# Mutational analysis of a nanobody designed against 6-carboxy-5,6,7,8-tetrahydropterin synthase

Target, bacterial 6-carboxy-5,6,7,8-tetrahydropterin synthase: MFSLQTETSFDAAHFLPDHPGLCRNLHGHRWRVVLEIAGADLQTAGAARGMLCDFAEVKAALKRITEKIDHKLLYEAASLAPETLAALQNEGFTLFELPFRPTAEELARWFYRAMSEAGFAPARVWVYETPENCAAYWE

Starting binder, a 117-residue nanobody (VHH): QLQLVESGGGLVQAGGSLRLSCTASGSAKFMGWFRQGPGKEREFVASIRVATGKTYYVDSVKGRFTISRDNAKNTLYLQMNSLKSEDTAVYYCAAGTMDDGVLHLHWGKGTRVTVSS

Predicted complex (target, then binder):
Amino acid sequence: MFSLQTETSFDAAHFLPDHPGLCRNLHGHRWRVVLEIAGADLQTAGAARGMLCDFAEVKAALKRITEKIDHKLLYEAASLAPETLAALQNEGFTLFELPFRPTAEELARWFYRAMSEAGFAPARVWVYETPENCAAYWE
Amino acid sequence: QLQLVESGGGLVQAGGSLRLSCTASGSAKFMGWFRQGPGKEREFVASIRVATGKTYYVDSVKGRFTISRDNAKNTLYLQMNSLKSEDTAVYYCAAGTMDDGVLHLHWGKGTRVTVSS
Repeated sequence: MFSLQTETSFDAAHFLPDHPGLCRNLHGHRWRVVLEIAGADLQTAGAARGMLCDFAEVKAALKRITEKIDHKLLYEAASLAPETLAALQNEGFTLFELPFRPTAEELARWFYRAMSEAGFAPARVWVYETPENCAAYWE
Repeated sequence: QLQLVESGGGLVQAGGSLRLSCTASGSAKFMGWFRQGPGKEREFVASIRVATGKTYYVDSVKGRFTISRDNAKNTLYLQMNSLKSEDTAVYYCAAGTMDDGVLHLHWGKGTRVTVSS
């Protein structure tokens, strides 16, 4: 078996709606996303000969996904009133709506699914919301 | 581009009523009304979530204004009753759309409401 691992980071604010503790408050992290791809077979021809995947292609796809949410406020659908959304946007902030509470676990699954949809075969995704705390998703 | 066209503004005496309309060229996640009075910043008046019908109002208009939407006509309404001179403003229709998760706001050109004493 062979595996590749690559990572990137992004900056985003979030909050956890209905949380009883401090994470209910708007706050930000420098998030780190680590992607593992695994497989038994190396490519036998072309520019990727001898590779499981081209690191440049994997990293570029991962970066395209993180760029969708980088420097944005991540919020769960229906967790902010329309007037709040409008006020934040009128101040020049960019908002990114998610269909789930934006926890590290949900983001790990979101990145896993997004990489699968981009045509890759993720083995595992880790999302670090801090240097010490991460969640992982695999199927 | 989402297009928003307002109508129904005009001159009305205090205590009177007007109904504003806003026709949208496409679908939105939410729609609403903002207003800008003379020498003031634009302020929120009312909004509605399209999928659920949930409404929101600024405190100064609660009980006097009613926001509603006709899904078939893709038209937003603001029924304004018991109008006061402080309701004098240009009223703007607004709509929020999502493009790959990113919120975009769209604005109409506005319709003028003047409340005379």

Residues are numbered sequentially along each chain, not by an antibody scheme. All structures were predicted, and every binding outcome was computed from their interfaces rather than measured.

The site on the target comprised a helix bearing Pro82, Glu83, Leu85, Ala86 and Gln89, the loop leading into it (Ala78, Leu80, Ala81), and a strand running through Leu95, Phe96 and Glu97, with Lys68 nearby. The starting nanobody covered the helix and loop with residues from its framework and complementarity-determining regions (CDRs), while the backbone of CDR3 paired with the strand. Each round made one mutation in the template, meaning the best design up to that point.

## 1. F30V

Computed against the starting template, F30V was negative for binding. Binder Phe30, in CDR1, had rested against Pro82 and Leu85 of the target helix, and the valine variant could not be placed reliably on the target. Valine is also hydrophobic but much shorter, so it probably could not reach across this nonpolar patch. Phe30 was kept.

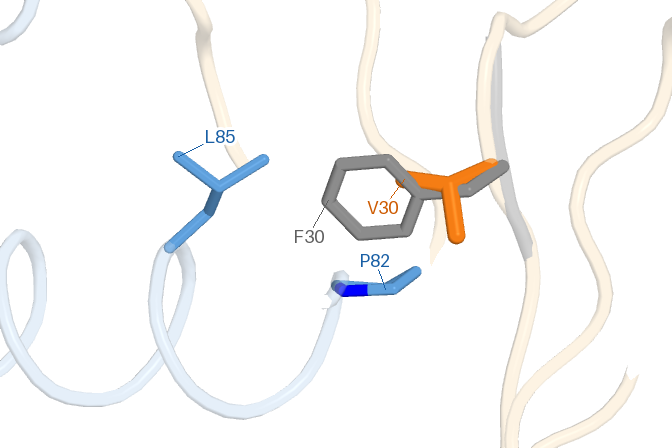
F30V overlaid on the template's pose, with the old side chain in gray, the new one in orange and target Pro82 and Leu85 in blue. Only one of the repeated predictions is pictured each time, with dashes for its possible hydrogen bonds; the description keeps to bonds found in a majority of the models.

## 2. H104T

The model indicated that H104T weakened the interface with the target. Binder His104, in CDR3, had only grazed target Gln89, yet the threonine variant had no dependable binding mode. So marginal a contact does not explain the result. The template was unchanged.

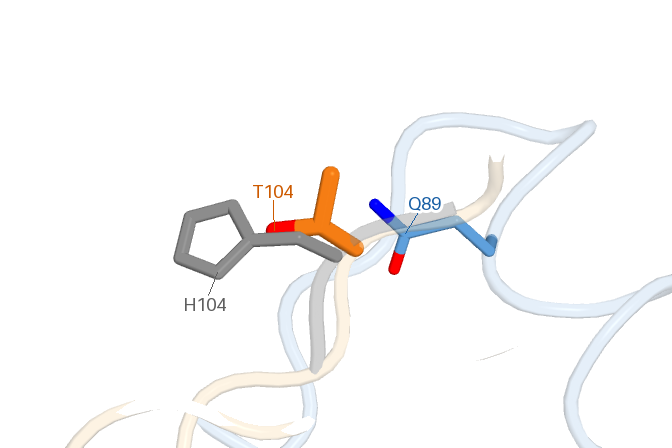
H104T beside target Gln89.

## 3. D100S

The D100S variant was predicted to bind less tightly than the template. Binder Asp100, in CDR3, had formed a salt bridge with target Lys68, whereas the serine variant gave no convincing complex. Serine can form hydrogen bonds but carries no charge, which suggests that the ion pair mattered. Asp100 stayed.

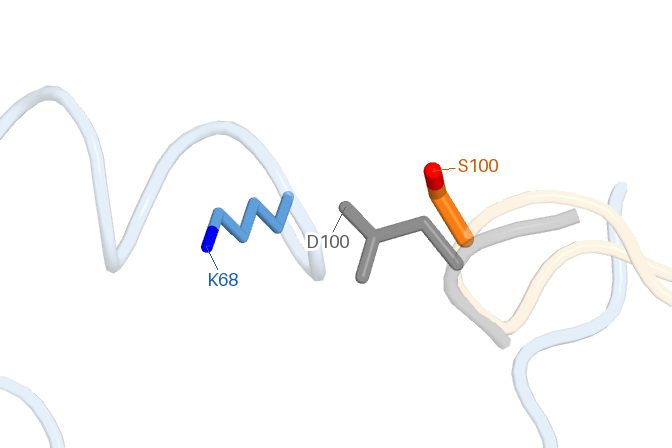
D100S beside target Lys68.

## 4. L105H

The binder was altered by L105H, and its predicted grip on the target loosened. Binder Leu105, late in CDR3, had lain against target Ala86 and Gln89, with its backbone hydrogen-bonded to Gln89. With histidine, the nanobody's placement became uncertain. A flat, polar ring may be a poor match for the methyl group of Ala86 and the aliphatic stem of Gln89. The mutation was dropped.

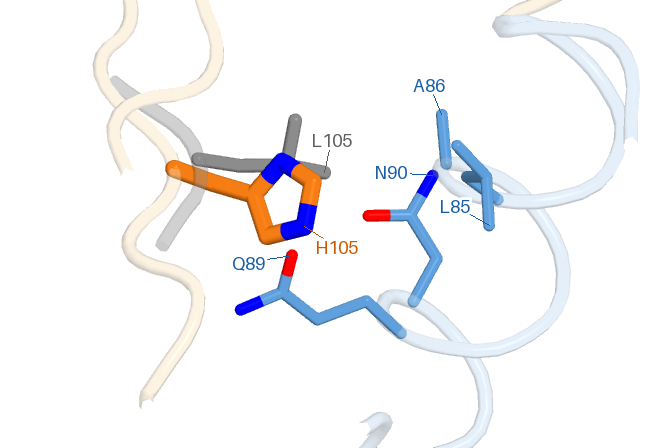
L105H overlaid on the template's pose, with target Leu85, Ala86, Gln89 and Asn90.

## 5. L105I

In the computed comparison with the template, L105I was positive for binding. Binder Ile105 touched target Ala86 and Gln89 as leucine had, and it preserved the backbone hydrogen bond to Gln89, so the contacts alone do not account for the gain. Isoleucine branches closer to the backbone and favors extended conformations, which may have steadied this part of CDR3 or improved its fit to the helix. L105I entered the template.

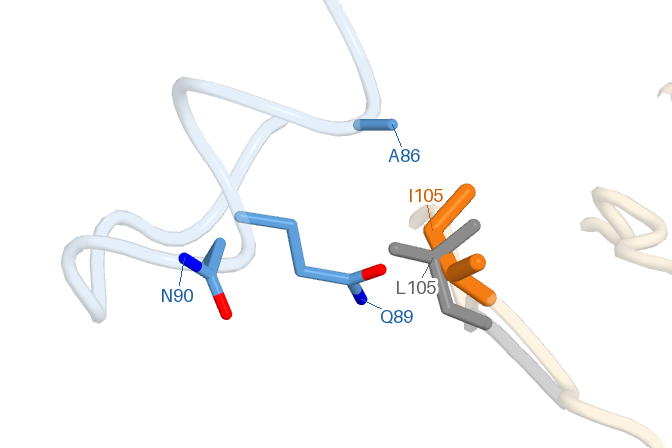
L105I with target Ala86, Gln89 and Asn90.

## 6. D100Y

According to the model, D100Y weakened the interface. In the template, binder Asp100 both leaned on target Lys68 and formed a salt bridge with it; no reliable complex emerged with tyrosine. An aromatic ring can lie along a lysine side chain, but a small and a large neutral residue had now both fallen short, pointing to negative charge as the useful feature. Asp100 was retained.

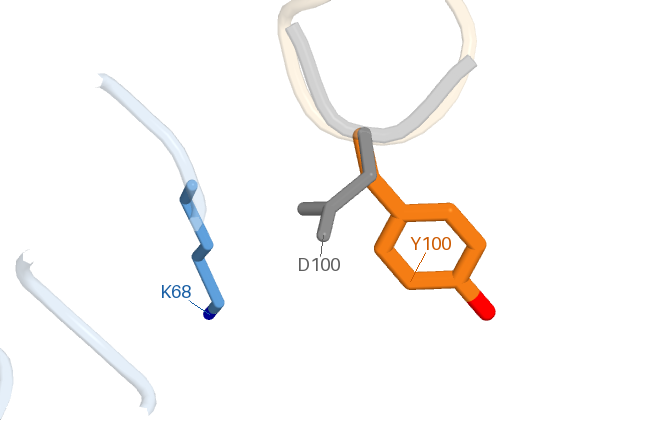
D100Y beside target Lys68.

## 7. L103N

The L103N variant was predicted to bind far less tightly than the template. Binder Leu103 had bridged the target's helix and strand, contacting Leu85 and Leu95 while its backbone hydrogen-bonded to Gln89 and to the backbone of Leu95. The variant had no well-defined position on the target. Asparagine is close to leucine in size, so the likely cost was a polar amide set between hydrophobic side chains. Leu103 stayed.

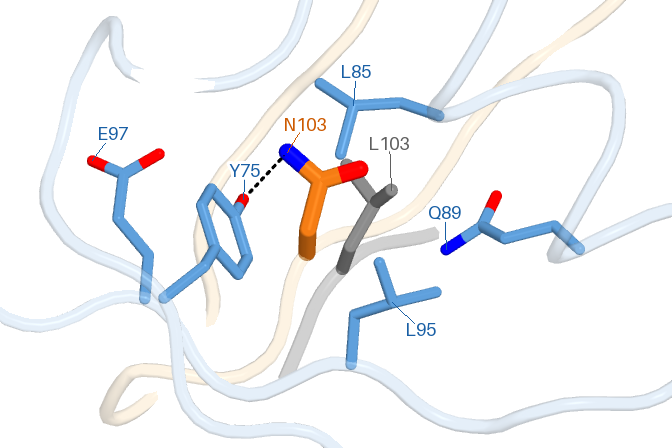
L103N among target Tyr75, Leu85, Gln89, Leu95 and Glu97.

## 8. K29Y

Introducing K29Y greatly loosened the binder's modelled hold on the target. Binder Lys29, in CDR1, had made a salt bridge with Glu97 on the target strand, and the tyrosine variant yielded no trustworthy arrangement of the two proteins. Exchanging a flexible, positive side chain for a neutral ring presumably deprived Glu97 of its charge partner. The mutation was not carried forward.

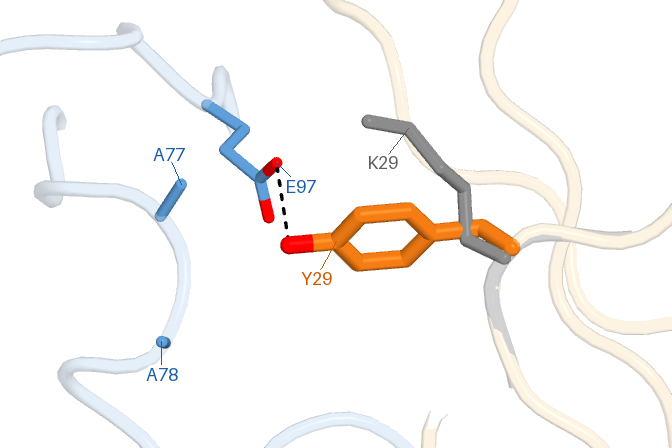
K29Y with target Ala77, Ala78 and Glu97.

## 9. R49T

Computed against the template, R49T was strongly negative for binding. Binder Arg49, in CDR2, had stretched along target Ala78 and Pro82 and hydrogen-bonded to the backbone of Leu80. The model could not settle on a complex for the variant. Threonine was probably too short either to cover this loop or to reach its backbone, and Arg49 remained.

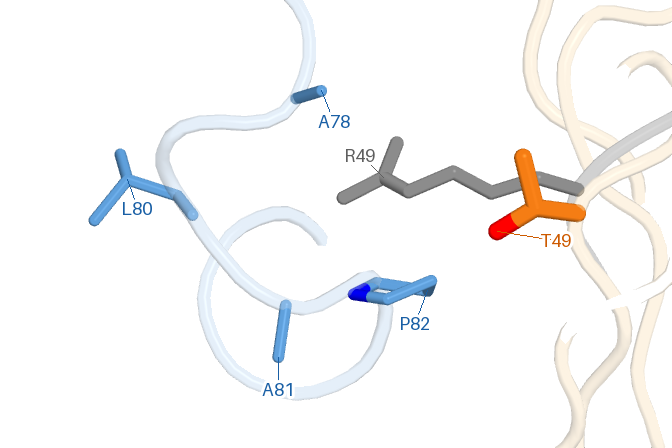
R49T with target Ala78, Leu80, Ala81 and Pro82.

## 10. F30L

The model indicated that F30L weakened the interface severely. Binder Phe30 had covered target Pro82 and Leu85, and with leucine, as with valine earlier, the binding mode was uncertain. That neither aliphatic residue could substitute suggests that hydrophobicity alone was insufficient. The broad face of an aromatic ring, which stacks well on proline, may have been what counted. Phe30 was again kept.

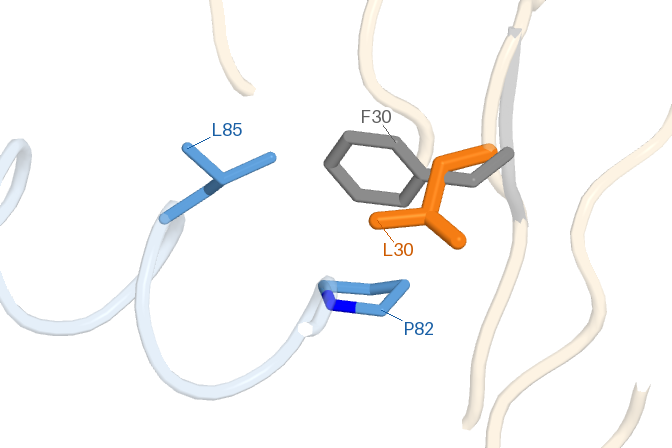
F30L overlaid on the template's pose, with target Pro82 and Leu85.

## 11. L103E

The L103E variant was predicted to bind much more weakly than the template. Binder Leu103 had nestled against target Leu85 and Leu95, whereas the glutamate variant could not be positioned with confidence. Stripping water from a carboxylate is costly when only nonpolar groups surround it. Together with L103N, this implied a need for a hydrophobic side chain here, and the template kept its leucine.

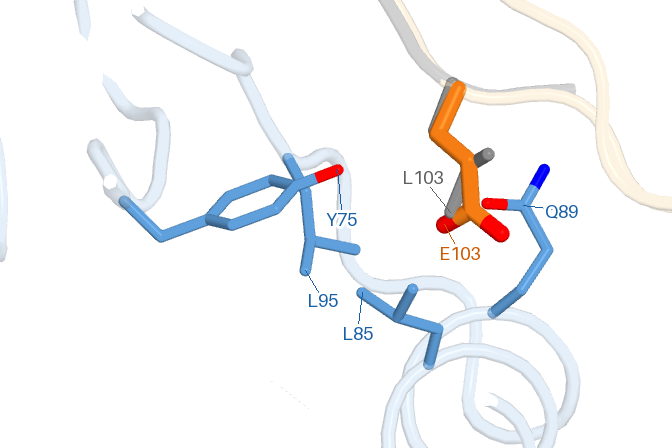
L103E among target Tyr75, Leu85, Gln89 and Leu95.

## 12. M98L

The binder was altered by M98L, and its predicted grip tightened greatly. Binder Met98, in CDR3, had lain against target Glu97, and Leu98 did the same, leaving the large gain unexplained by any new contact. One possibility is that the less flexible leucine helped to order the loop near target Glu97, which also engaged binder Lys29 and the backbone of binder Gly101. M98L joined L105I in the template.

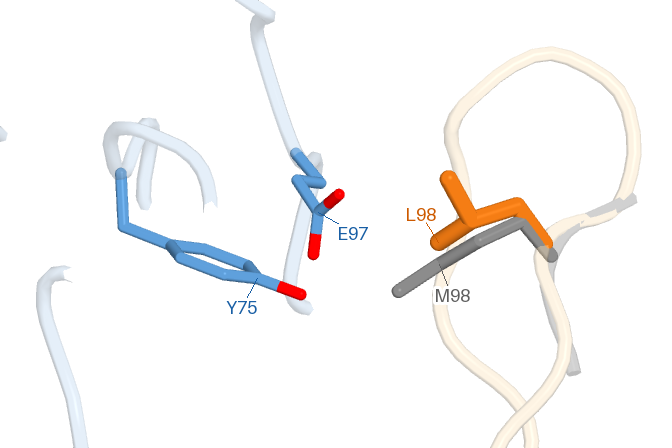
M98L with target Tyr75 and Glu97.

## 13. I105N

Relative to the template, I105N was computed to be strongly negative for binding. Binder Ile105 had contacted target Ala86 and Gln89, with a backbone hydrogen bond to the latter, but Asn105 made no consistent contact with the target. The nanobody also shifted, separating binder Tyr56 from target Ala81 and binder Leu103 from target Leu95. A nonpolar side chain at position 105 therefore appeared to help keep the wider interface in register. Ile105 was retained.

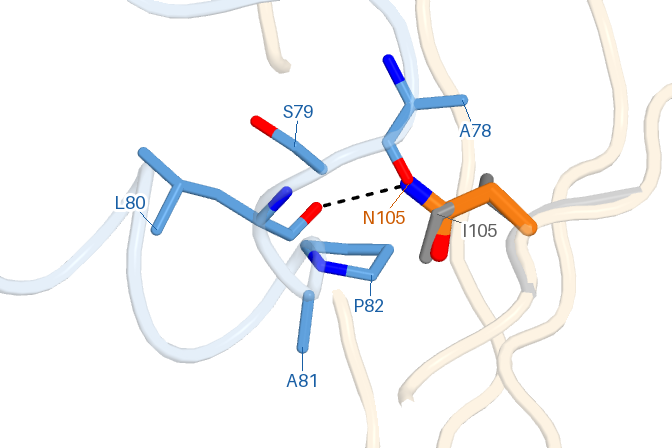
I105N with the template overlaid on the variant's pose, showing target Ala78, Ser79, Leu80, Ala81 and Pro82.

## 14. Y56W

In the model, Y56W weakened the interface with the target. Binder Tyr56, on the flank of CDR2, had sat against target Ala81 and Pro82, where the loop enters the helix, and Trp56 met the same residues. The contacts thus gave no clear cause, although the larger ring found no additional partner and may have been harder to accommodate. The mutation was discarded.

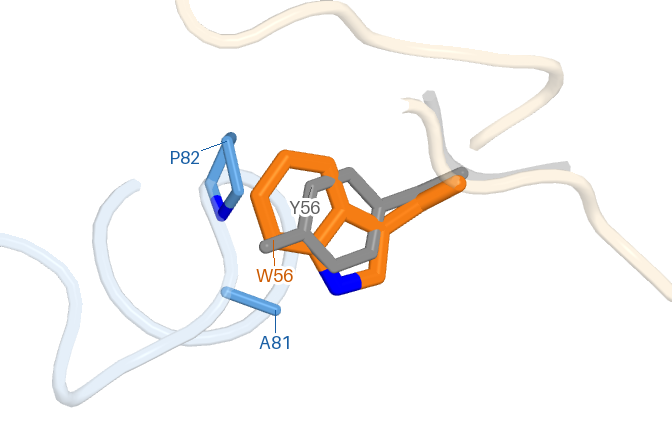
Y56W with target Ala81 and Pro82.

## 15. K29Y with Leu98 present

K29Y, made this time in the template containing Leu98, gave a variant predicted to bind far less tightly than that template. Binder Tyr29 now lay against target Glu97 and hydrogen-bonded to it, replacing the salt bridge made by Lys29. The large loss on both backgrounds suggested that a neutral contact, even with a hydrogen bond, could not stand in for the positive charge. Lys29 stayed.

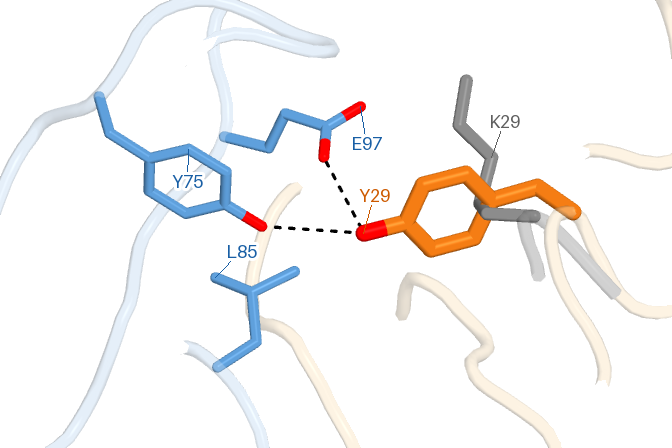
K29Y with target Tyr75, Leu85 and Glu97.

## 16. I105H

With I105H, the binder's computed hold on the target loosened sharply. Binder Ile105 had fitted against target Ala86 and Gln89 and hydrogen-bonded to Gln89 through its backbone; the histidine variant gave no credible complex. This agreed with rounds 4 and 13, and supported the inference that this face of the helix suited aliphatic side chains better than polar ones. The template was unchanged.

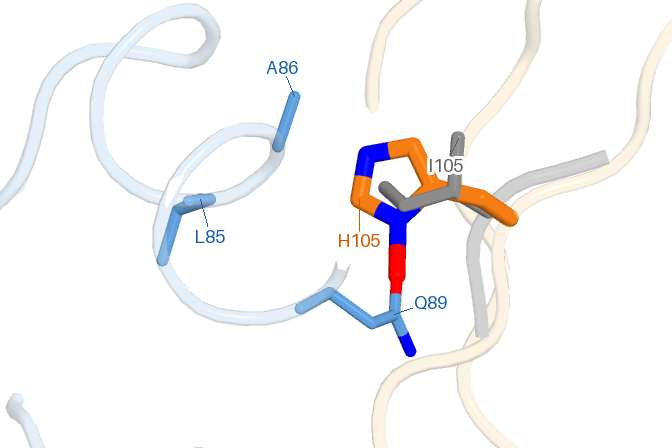
I105H with target Leu85, Ala86 and Gln89.

## 17. Y56R

Computed against the template, Y56R was positive for binding. Binder Tyr56 had contacted target Ala81 and Pro82. Arg56 kept Ala81, gave up Pro82, and reached target Glu83, lying against it and forming a salt bridge. Neither tyrosine nor tryptophan could offer this acidic residue an opposite charge, so the new ion pair probably outweighed the lost proline contact. Y56R was carried forward.

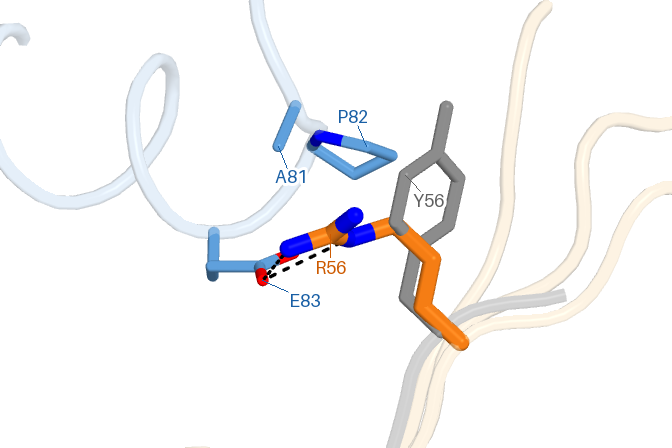
Y56R with target Ala81, Pro82 and Glu83.

## Final design

The best design of the series combined Y56R, M98L and L105I. It was predicted to bind far better than the starting nanobody, and its interface was modelled with confidence.

Final sequence: QLQLVESGGGLVQAGGSLRLSCTASGSAKFMGWFRQGPGKEREFVASIRVATGKTRYVDSVKGRFTISRDNAKNTLYLQMNSLKSEDTAVYYCAAGTLDDGVLHIHWGKGTRVTVSS

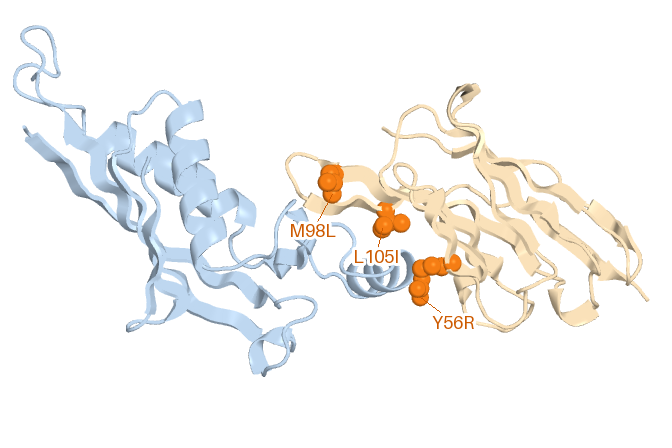
The whole final complex, with the target in pale blue, the binder in pale orange and the side chains changed by Y56R, M98L and L105I as orange spheres.

## What the target wants from a binder

The predictions favored a hydrophobic center against the target helix. It consisted of an aromatic ring at binder position 30 over target Pro82 and Leu85, leucine at 103 between target Leu85 and Leu95, and an aliphatic residue at 105, isoleucine ahead of leucine, against target Ala86 and Gln89. At binder position 98, beside target Glu97, leucine was strongly preferred to methionine. Backbone hydrogen bonds from binder Gly101, Leu103 and Ile105 tied CDR3 to the target's strand and Gln89, although their contribution was not tested separately.

Around this center, the predictions favored complementary charges: binder Lys29 opposite target Glu97, binder Asp100 opposite target Lys68, and binder Arg56 opposite target Glu83. They also favored the long reach of binder Arg49, which hydrogen-bonded to the backbone of target Leu80.

The modelled results argued against polar or charged side chains at binder position 103, polar ones at 105, smaller aliphatic ones at 30, and neutral replacements at 29, 49 or 100. Tryptophan at 56 and threonine at 104 were also disfavored, the latter a reminder that a residue with little target contact is not necessarily free to change.